Client: The target is a DUF3874 domain-containing protein from *Parabacteroides merdae*, and the binder is a nanobody. Residues are counted sequentially along each chain.

Target sequence: MVANNRQFQQIPPEEQLFLQYFRLPKKNEVGEFLLSIEILGRIKQKQRDFSYTKTVISNFGRLLKRNGIPSKRSNRGTIYQVVELSKS

Starting nanobody, the first parent sequence: EVQLVESGGGLVQAGGSLRLFCAASGFTVSDYRMAWLRQAPGKRREWVALIDPEGSTYYADSVKDRFTISRDNAKNTVSLQMNSLKPEDTAIYFCARLSFDEDPLWGQGTQVTVSS

Here is the predicted structure of the unmutated complex.
């Protein structure tokens, strides 16, 4: 196995696009609680040629958790607390 | 105050090379994911290259092996070396500071035009 205990971070297209349009809530900021697919759906609305598969949705959720995005379980699945950035 | 200023754009013939520079002030570039993106006329802004705080570099498939992102911590700058330029590389190139817990910071962009 080439990979070791140190994680080698990849920057997939969905992470790059997330960082363009979303961030973590600041202290005392409410934000929104969204499923991974809901976040990706909003990204697609901004980047119409962006597409994603079930594998990307699953990996995206893990990517969000790994980068400290707050999350919790709900009856809809895992939801992530994010802030959508204003249009630029 | 935090700021990014791009420079080094211009007109170049296909097959040529160009080096872009991004000067940062108000923060240390090595603390952040720093990226180059580009926007061609009538198209959306697309990712080009990224360097993370650990110094690992990442590239879009369309520029892999032709472009090199680098960082000069002493000058607090990020650079993009662009080789083997093609007309489809014509775009406004933006430097960005990306973060999960802060708003992204953008420069104003520098025009690169590749003539056939």
């Amino acid at each position: 196995m080439v990979a070791n205990n140190r994680q080698f971070q990849q920057i997939p297209p969905e992470e790059q696009l997330f960082l363009q349009y979303f961030r973590l809530p600041k202290k005392n900021e409410v934000g929104e609680f969204l499923l991974s697919i809901e976040i990706l759906g909003r990204i697609k609305q901004k980047q119409r040629d962006f597409s994603y598969t079930k594998t990307v949705i699953s990996n995206f959720g893990r990517l969000l958790k790994r980068n400290g995005i707050p999350s919790k379980r709900s009856n809809r699945g895992t939801i992530y607390q994010v802030v959508e950035l204003s249009k630029s | 105050e935090v700021q990014l200023v791009e420079s080094g754009g211009g007109l170049v013939q296909a097959g040529g090379s160009l080096r872009l520079f991004c000067a940062a002030s108000g923060f240390t570039v090595s603390d952040y994911r720093m990226a180059w993106l580009r926007q061609a006329p009538g198209k959306r802004r697309e990712w080009v290259a990224l360097i993370d705080p650990e110094g690992s570099t990442y590239y879009a498939d369309s520029v892999k092996d032709r472009f090199t992102i680098s960082r000069d911590n002493a000058k607090n700058t990020v650079s993009l070396q662009m080789n083997s330029l093609k007309p489809e590389d014509t775009a406004i190139y933006f430097c960005a500071r990306l973060s999960f817990d802060e708003d992204p910071l953008w420069g104003q962009g520098t025009q690169v035009t590749v003539s056939s």

Every structure and every outcome discussed here is computed, not measured. Trial 1 makes the substitution L98W in CDR3. What does it do?

Consultant: It is predicted to destabilize the complex, so the parent sequence stays. L98 packs against L19 on a target helix, whereas W98 has no reliable modelled placement. Tryptophan is much bulkier than leucine, and probably fits this spot poorly.

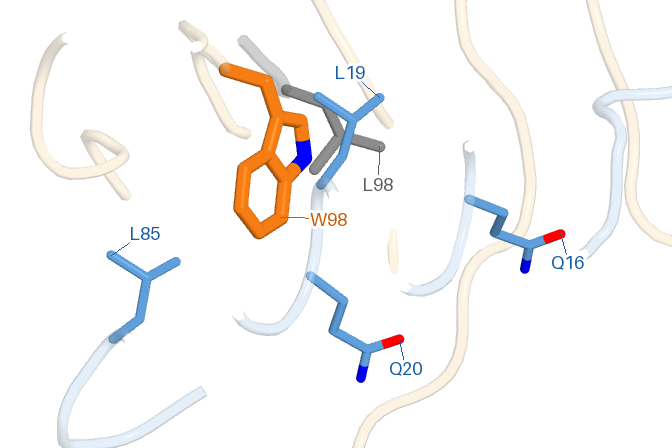
Close-up of L98W near the target's Q16, L19, Q20 and L85, with the old side chain in gray, the new one in orange and the target in blue. These views use one predicted model apiece and draw its polar contacts as dashes; the discussion ignores those that don't recur across predictions.

Client: Trial 2 joins CDR1 to CDR2 with R33P/Y58R. How does the pair fare?

Consultant: The pair is predicted to be damaging, and neither substitution is kept. R33 forms a salt bridge with the target's E15, while Y58 lies over Q9, Q10 and I11 in a target loop. Neither replacement is placed with confidence. Proline has no charge to offer E15, a likely part of the loss, but the trial cannot divide the blame.

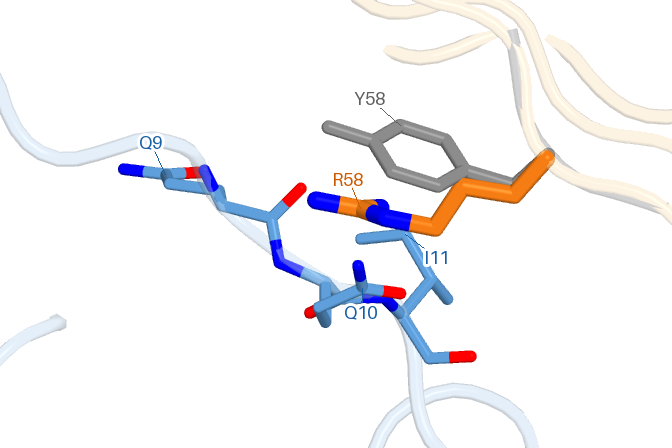
Close-up of Y58R, laid onto the earlier design's pose, near the target's Q9, Q10 and I11.

Client: Trial 3 stays in CDR3 with F100L/E102S. What happens there?

Consultant: This too is predicted to destabilize the complex, leaving the parent sequence unchanged. F100 sits among the target's E15, F18, L19, L24, L63 and N67, and its backbone hydrogen-bonds with L24. E102 only grazes R23. The new side chains cannot be placed reliably. Leucine is smaller than phenylalanine and lacks its ring, so it may fill the greasy site less well, though E102S could also contribute.

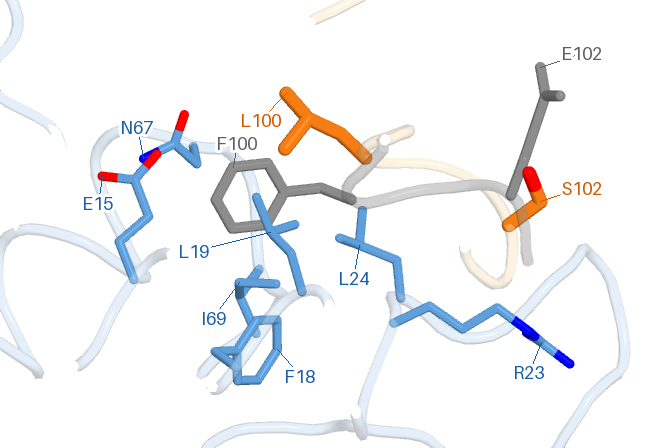
Close-up of F100L/E102S, laid onto the earlier design's pose, near the target's E15, F18, L19, R23 and L24.

Client: Trial 4 turns to CDR2 with L50M/T57L. Is the complex affected?

Consultant: Yes, the pair is predicted to stabilize it, and both substitutions enter the parent sequence. L50 had packed on the target's I11, and M50 holds no steady contact. T57 had none either, but L57 packs on R6 and its backbone hydrogen-bonds with Q9. Nearby, the binder's Y59 now packs on F8. Leucine offers more nonpolar surface than threonine, which may help, but the gain belongs to the pair.

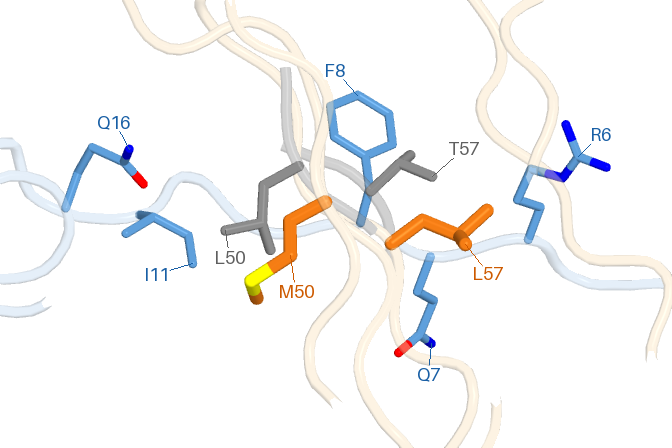
Close-up of L50M/T57L near the target's R6, Q7, F8, I11 and Q16.

Client: From that parent, trial 5 makes R33K/L57F. Which way does it go?

Consultant: Neither: the pair is predicted to be tolerated, with about the same result, and the parent sequence is retained. K33 forms a salt bridge with the target's E15 and packs on L19, where R33 was making only light contacts in this parent. F57 gives up L57's packing on R6 and its backbone bond with Q9. Lysine keeps the positive charge that suits E15, so a gain there may offset the loss in CDR2.

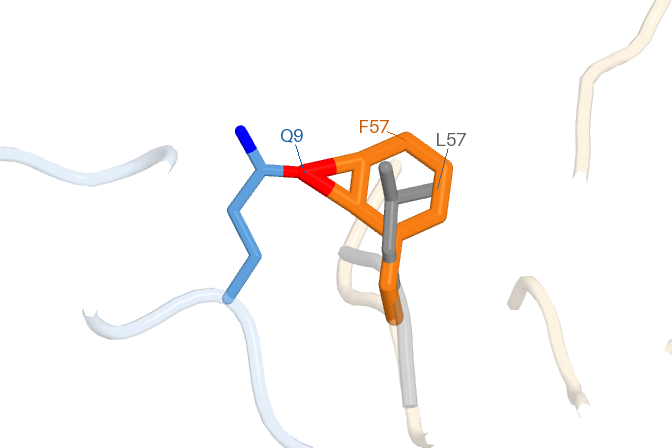
Close-up of L57F near the target's Q9, with the old binder laid onto the new pose.

Client: Trial 6 changes two CDR3 positions, L98H/D103Y. What is the effect?

Consultant: Strongly damaging, by prediction, and the parent sequence stands. It has L98 against the target's L19 and D103 in a salt bridge with R23. Neither new side chain has a dependable position. Tyrosine lacks the negative charge that pairs with R23, a plausible cause, though L98H may matter as much.

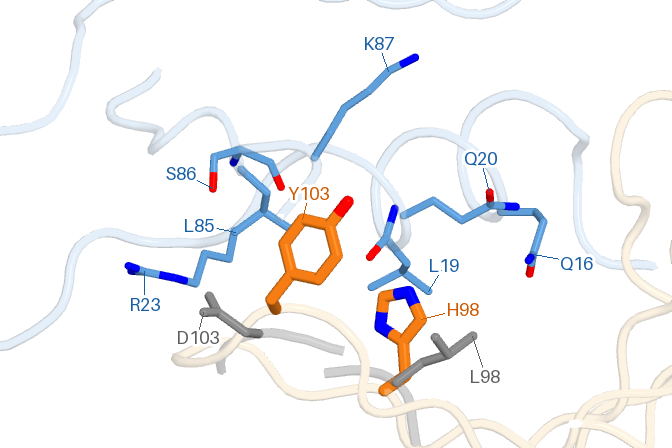
Close-up of L98H/D103Y, laid onto the earlier design's pose, near the target's L19, Q20, R23 and L85.

Client: Trial 7 is a single CDR2 substitution, Y59R. Does it matter?

Consultant: Hardly; it is predicted to be tolerated, with no real change, and Y59 remains in the parent sequence. Y59 packs on the target's F8 and its backbone hydrogen-bonds with Q9. R59 loses that bond but still packs on F8. Arginine's long side chain can probably cover the ring much as tyrosine does.

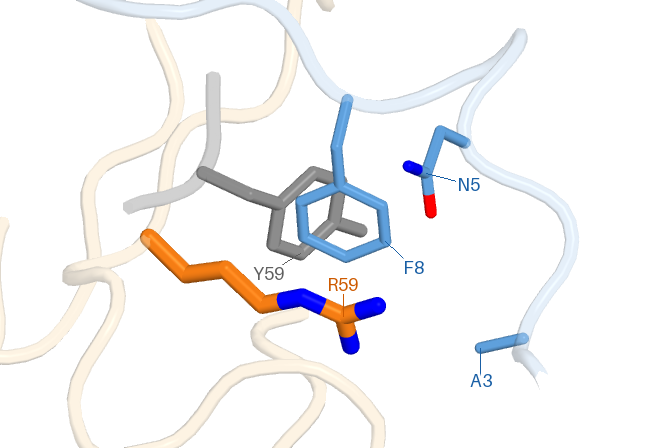
Close-up of Y59R near the target's A3, N5 and F8.

Client: Trial 8 puts threonine at two sites, Y58T/L98T. How does the complex respond?

Consultant: It is predicted to be heavily destabilized, so both threonines are dropped. Y58 packs on the target's Q9 and I11, and L98 on L19; no trustworthy contacts replace these. Threonine is smaller than either original residue and likely covers less of the target, but the two sites cannot be judged separately.

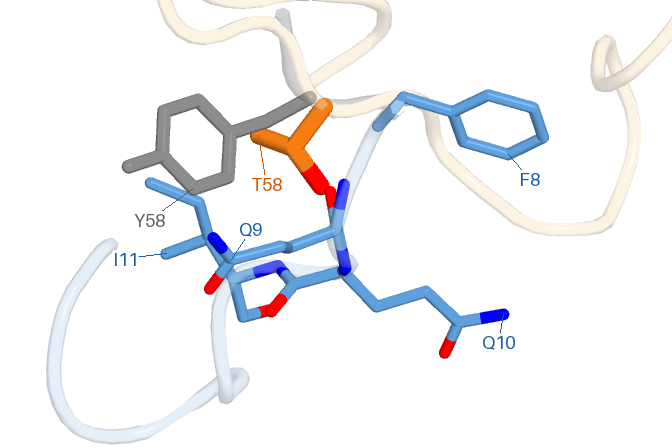
Close-up of Y58T, laid onto the earlier design's pose, near the target's F8, Q9, Q10 and I11.

Client: Trial 9 makes L57T/E102S, returning position 57 to its starting residue. What follows?

Consultant: The pair is predicted to be damaging, and L57 and E102 stay. L57 packs on the target's R6 and bonds through its backbone with Q9, while E102 lightly touches R23. The model places neither new side chain securely. Threonine brings less nonpolar surface than leucine, one possible reason, with E102S another suspect.

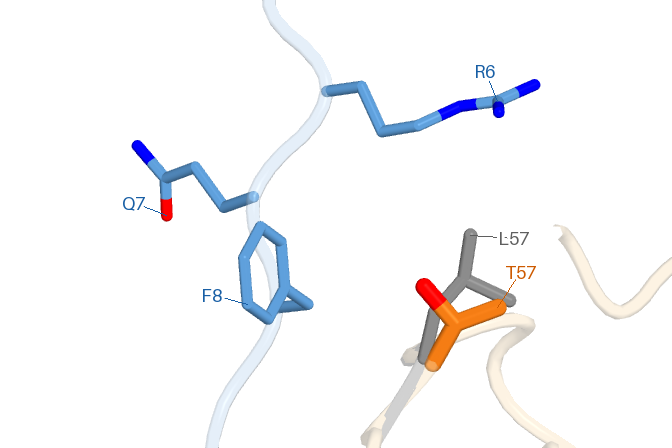
Close-up of L57T, laid onto the earlier design's pose, near the target's R6, Q7 and F8.

Client: Trial 10 tests Y58D alone in CDR2. What does aspartate do there?

Consultant: It is predicted to be highly advantageous, and D58 joins the parent sequence. Y58 packs on the target's Q9 and I11. D58 keeps both contacts, adds Q10, and its side chain hydrogen-bonds to the backbone of I11. The neighboring L57 also gains a backbone bond with Q7. A compact, charged side chain that bonds well probably suits this polar stretch, and here the credit is clear, since nothing else changed.

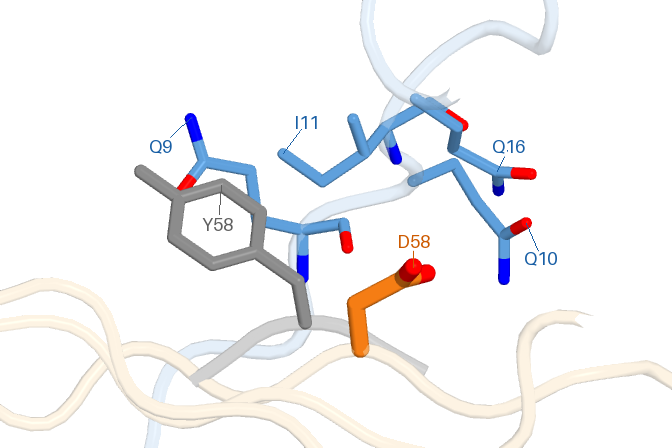
Close-up of Y58D near the target's Q9, Q10, I11 and Q16.

Client: Trial 11 replaces two aspartates with D58L/D103N. What is the result?

Consultant: A large predicted destabilization, so both aspartates remain. D58 holds the backbone of the target's I11, and D103 forms the salt bridge with R23. Neither replacement is confidently placed. Both remove a negative charge, which likely costs these polar contacts, though the share of each is unknown.

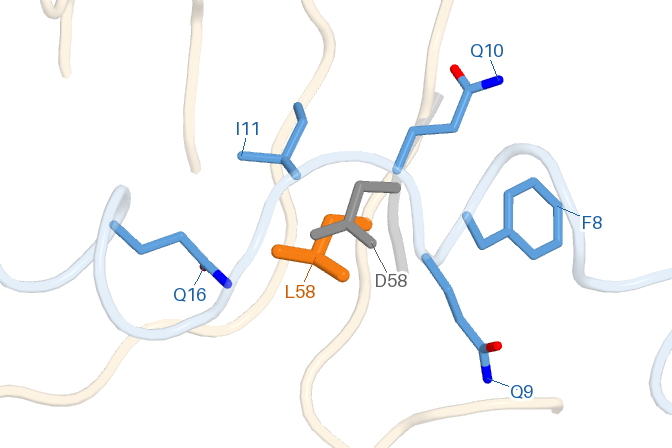
Close-up of D58L near the target's F8, Q9, Q10, I11 and Q16.

Client: Trial 12 pairs D52S in CDR2 with S99D in CDR3. And the outcome?

Consultant: The pair is predicted to be severely damaging and is not carried forward. Yet D52 only brushes the target's Q9, and S99 only brushes L19, so the lost contacts do not explain so large a drop. A charge beside nonpolar L19 may be unwelcome, but that is a guess.

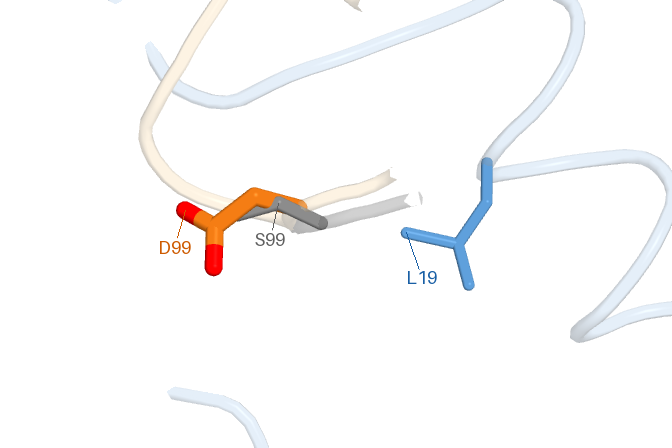
Close-up of S99D near the target's L19.

Client: Trial 13 makes one CDR3 substitution, E102Y. Is it accepted?

Consultant: No, it is predicted to destabilize the complex strongly, and E102 stays. E102 touches the target's R23 only lightly, and Y102 has no reliable placement. Losing a negative charge near the positive R23 may hurt, but so slight a contact does not account for the size of the effect.

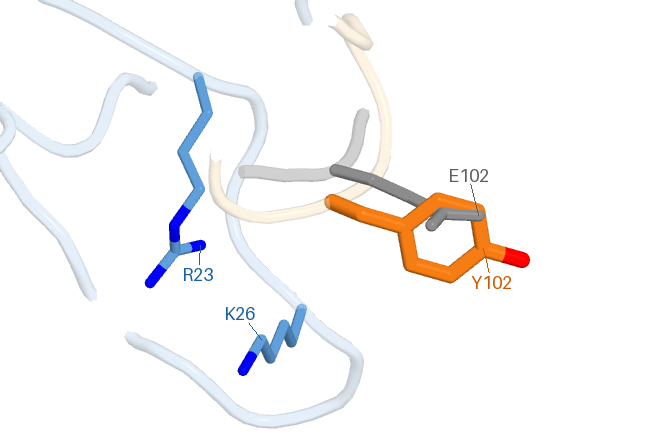
Close-up of E102Y near the target's R23 and K26.

Client: Trial 14 combines S56H in CDR2 with D101S in CDR3. What changes?

Consultant: The complex is predicted to be stabilized, and both substitutions are carried forward. S56 merely skims the target's Q7 and Q9, whereas H56 packs on Q9. S101 keeps D101's packing on L24. Elsewhere, the framework residue R45 gains a hydrogen bond to Q20. Histidine's larger side chain plausibly reaches Q9 better than serine's, but the pair shares the credit.

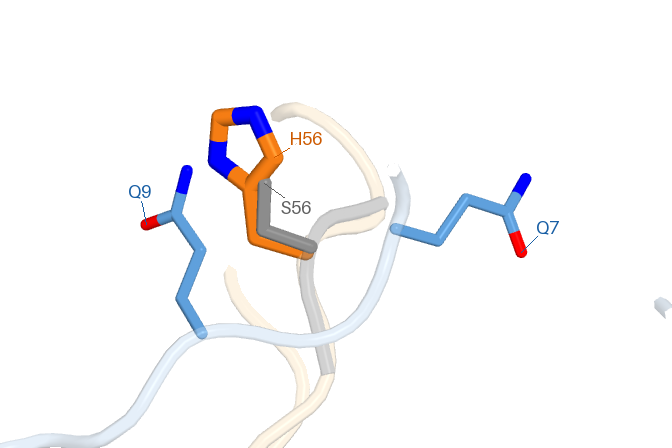
Close-up of S56H near the target's Q7 and Q9.

Client: Trial 15 makes two neighboring CDR2 residues polar, L57Q/Y59N. What does that do?

Consultant: It is predicted to be very damaging, and the parent sequence holds. In it, L57 and Y59 both pack on the target's F8, and L57's backbone bonds with Q9. Q57 just grazes R6, N59 has no steady contact, and R45 loses its bond to Q20. Two smaller or more polar side chains probably leave the greasy F8 poorly covered.

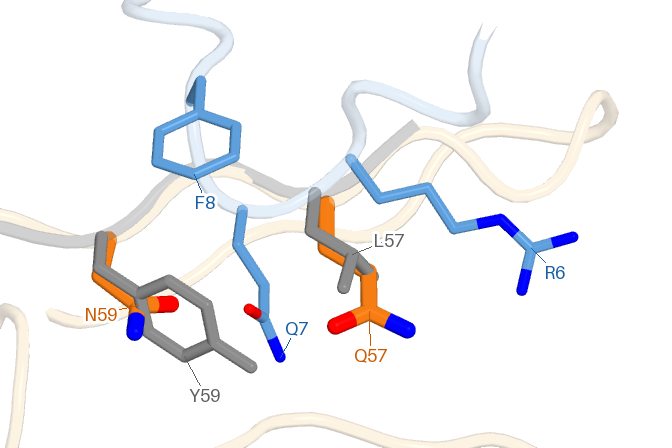
Close-up of L57Q/Y59N near the target's R6, Q7 and F8.

Client: Trial 16 changes the same two positions with L57V/Y59P. How do these compare with the parent?

Consultant: They are predicted to destabilize the complex, so L57 and Y59 are kept. V57 retains the backbone bond with the target's Q9 and adds one with Q7, but neither new residue packs on F8, and R45 again loses Q20. Both side chains are smaller than the originals, so lost cover over F8 may outweigh the extra backbone bond.

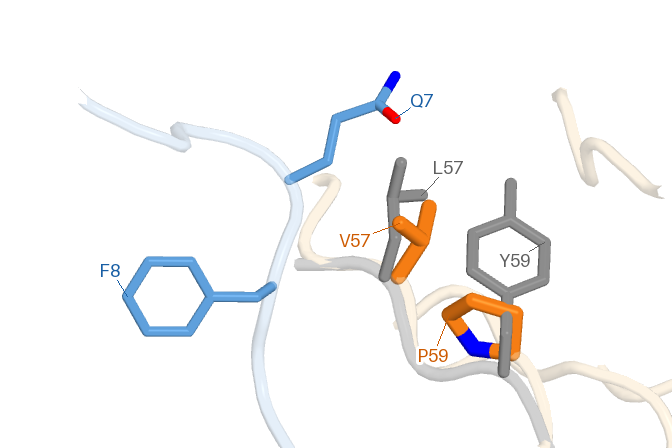
Close-up of L57V/Y59P near the target's Q7 and F8.

Client: Trial 17 makes Y59R again, now with F100N in CDR3. Where does that leave the complex?

Consultant: Much weaker, by prediction; the pair is rejected. Y59 packs on the target's F8, and F100 on E15, F18, L19, L63 and N67, with a backbone bond to L24. Neither replacement is placed with confidence. Y59R alone was tolerated in an earlier parent, which casts suspicion on F100N without proving it. Asparagine is small and polar, a likely mismatch for so greasy a site.

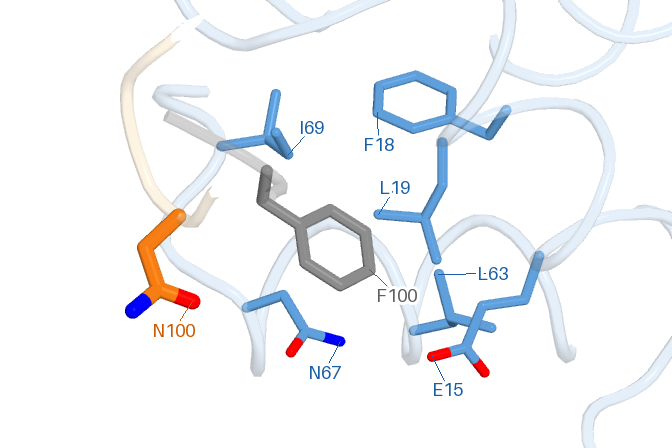
Close-up of F100N, laid onto the earlier design's pose, near the target's E15, F18, L19, L63 and N67.

Client: Which design stands at the end?

Consultant: The parent sequence from trial 14, which carries L50M, S56H, T57L, Y58D and D101S. It is predicted to form a far more stable complex than the starting nanobody.

Final nanobody: EVQLVESGGGLVQAGGSLRLFCAASGFTVSDYRMAWLRQAPGKRREWVAMIDPEGHLDYADSVKDRFTISRDNAKNTVSLQMNSLKPEDTAIYFCARLSFSEDPLWGQGTQVTVSS

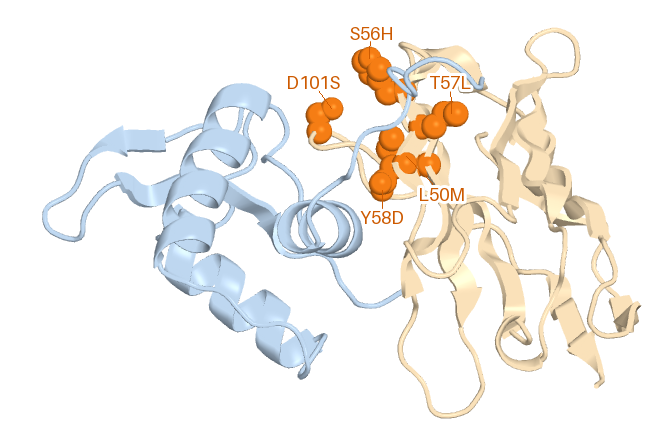
The whole final complex, with the target in pale blue, the binder in pale orange and the side chains that differ from the start as orange spheres.

Client: What does this target want from a binder?

Consultant: In CDR3, the predictions favor a large aromatic at 100 for the greasy site around the target's F18, L19 and L63, and leucine at 98 against L19; tryptophan alone fails at 98, and histidine and threonine fail in pairs. They favor negative charge at 103 to pair with R23, and at 102, where tyrosine alone is badly damaging.

In CDR2, position 58 wants aspartate, the clearest single gain, to hold the backbone of I11. Position 57 favors a nonpolar side chain: leucine serves well and phenylalanine is tolerated alongside R33K, while threonine, glutamine and valine fail in company. Position 59 needs enough reach to cover F8, from tyrosine or perhaps arginine. Histidine at 56 looks helpful, though it came with D101S.

In CDR1, position 33 favors a positive charge facing E15. In the framework, R44 pairs with D49 and was never varied. What to avoid, on these predictions, is shrinking the side chains over F8 or in the greasy site, and removing the charges that face E15 and R23. Where substitutions came together, the lesson for each position remains tentative.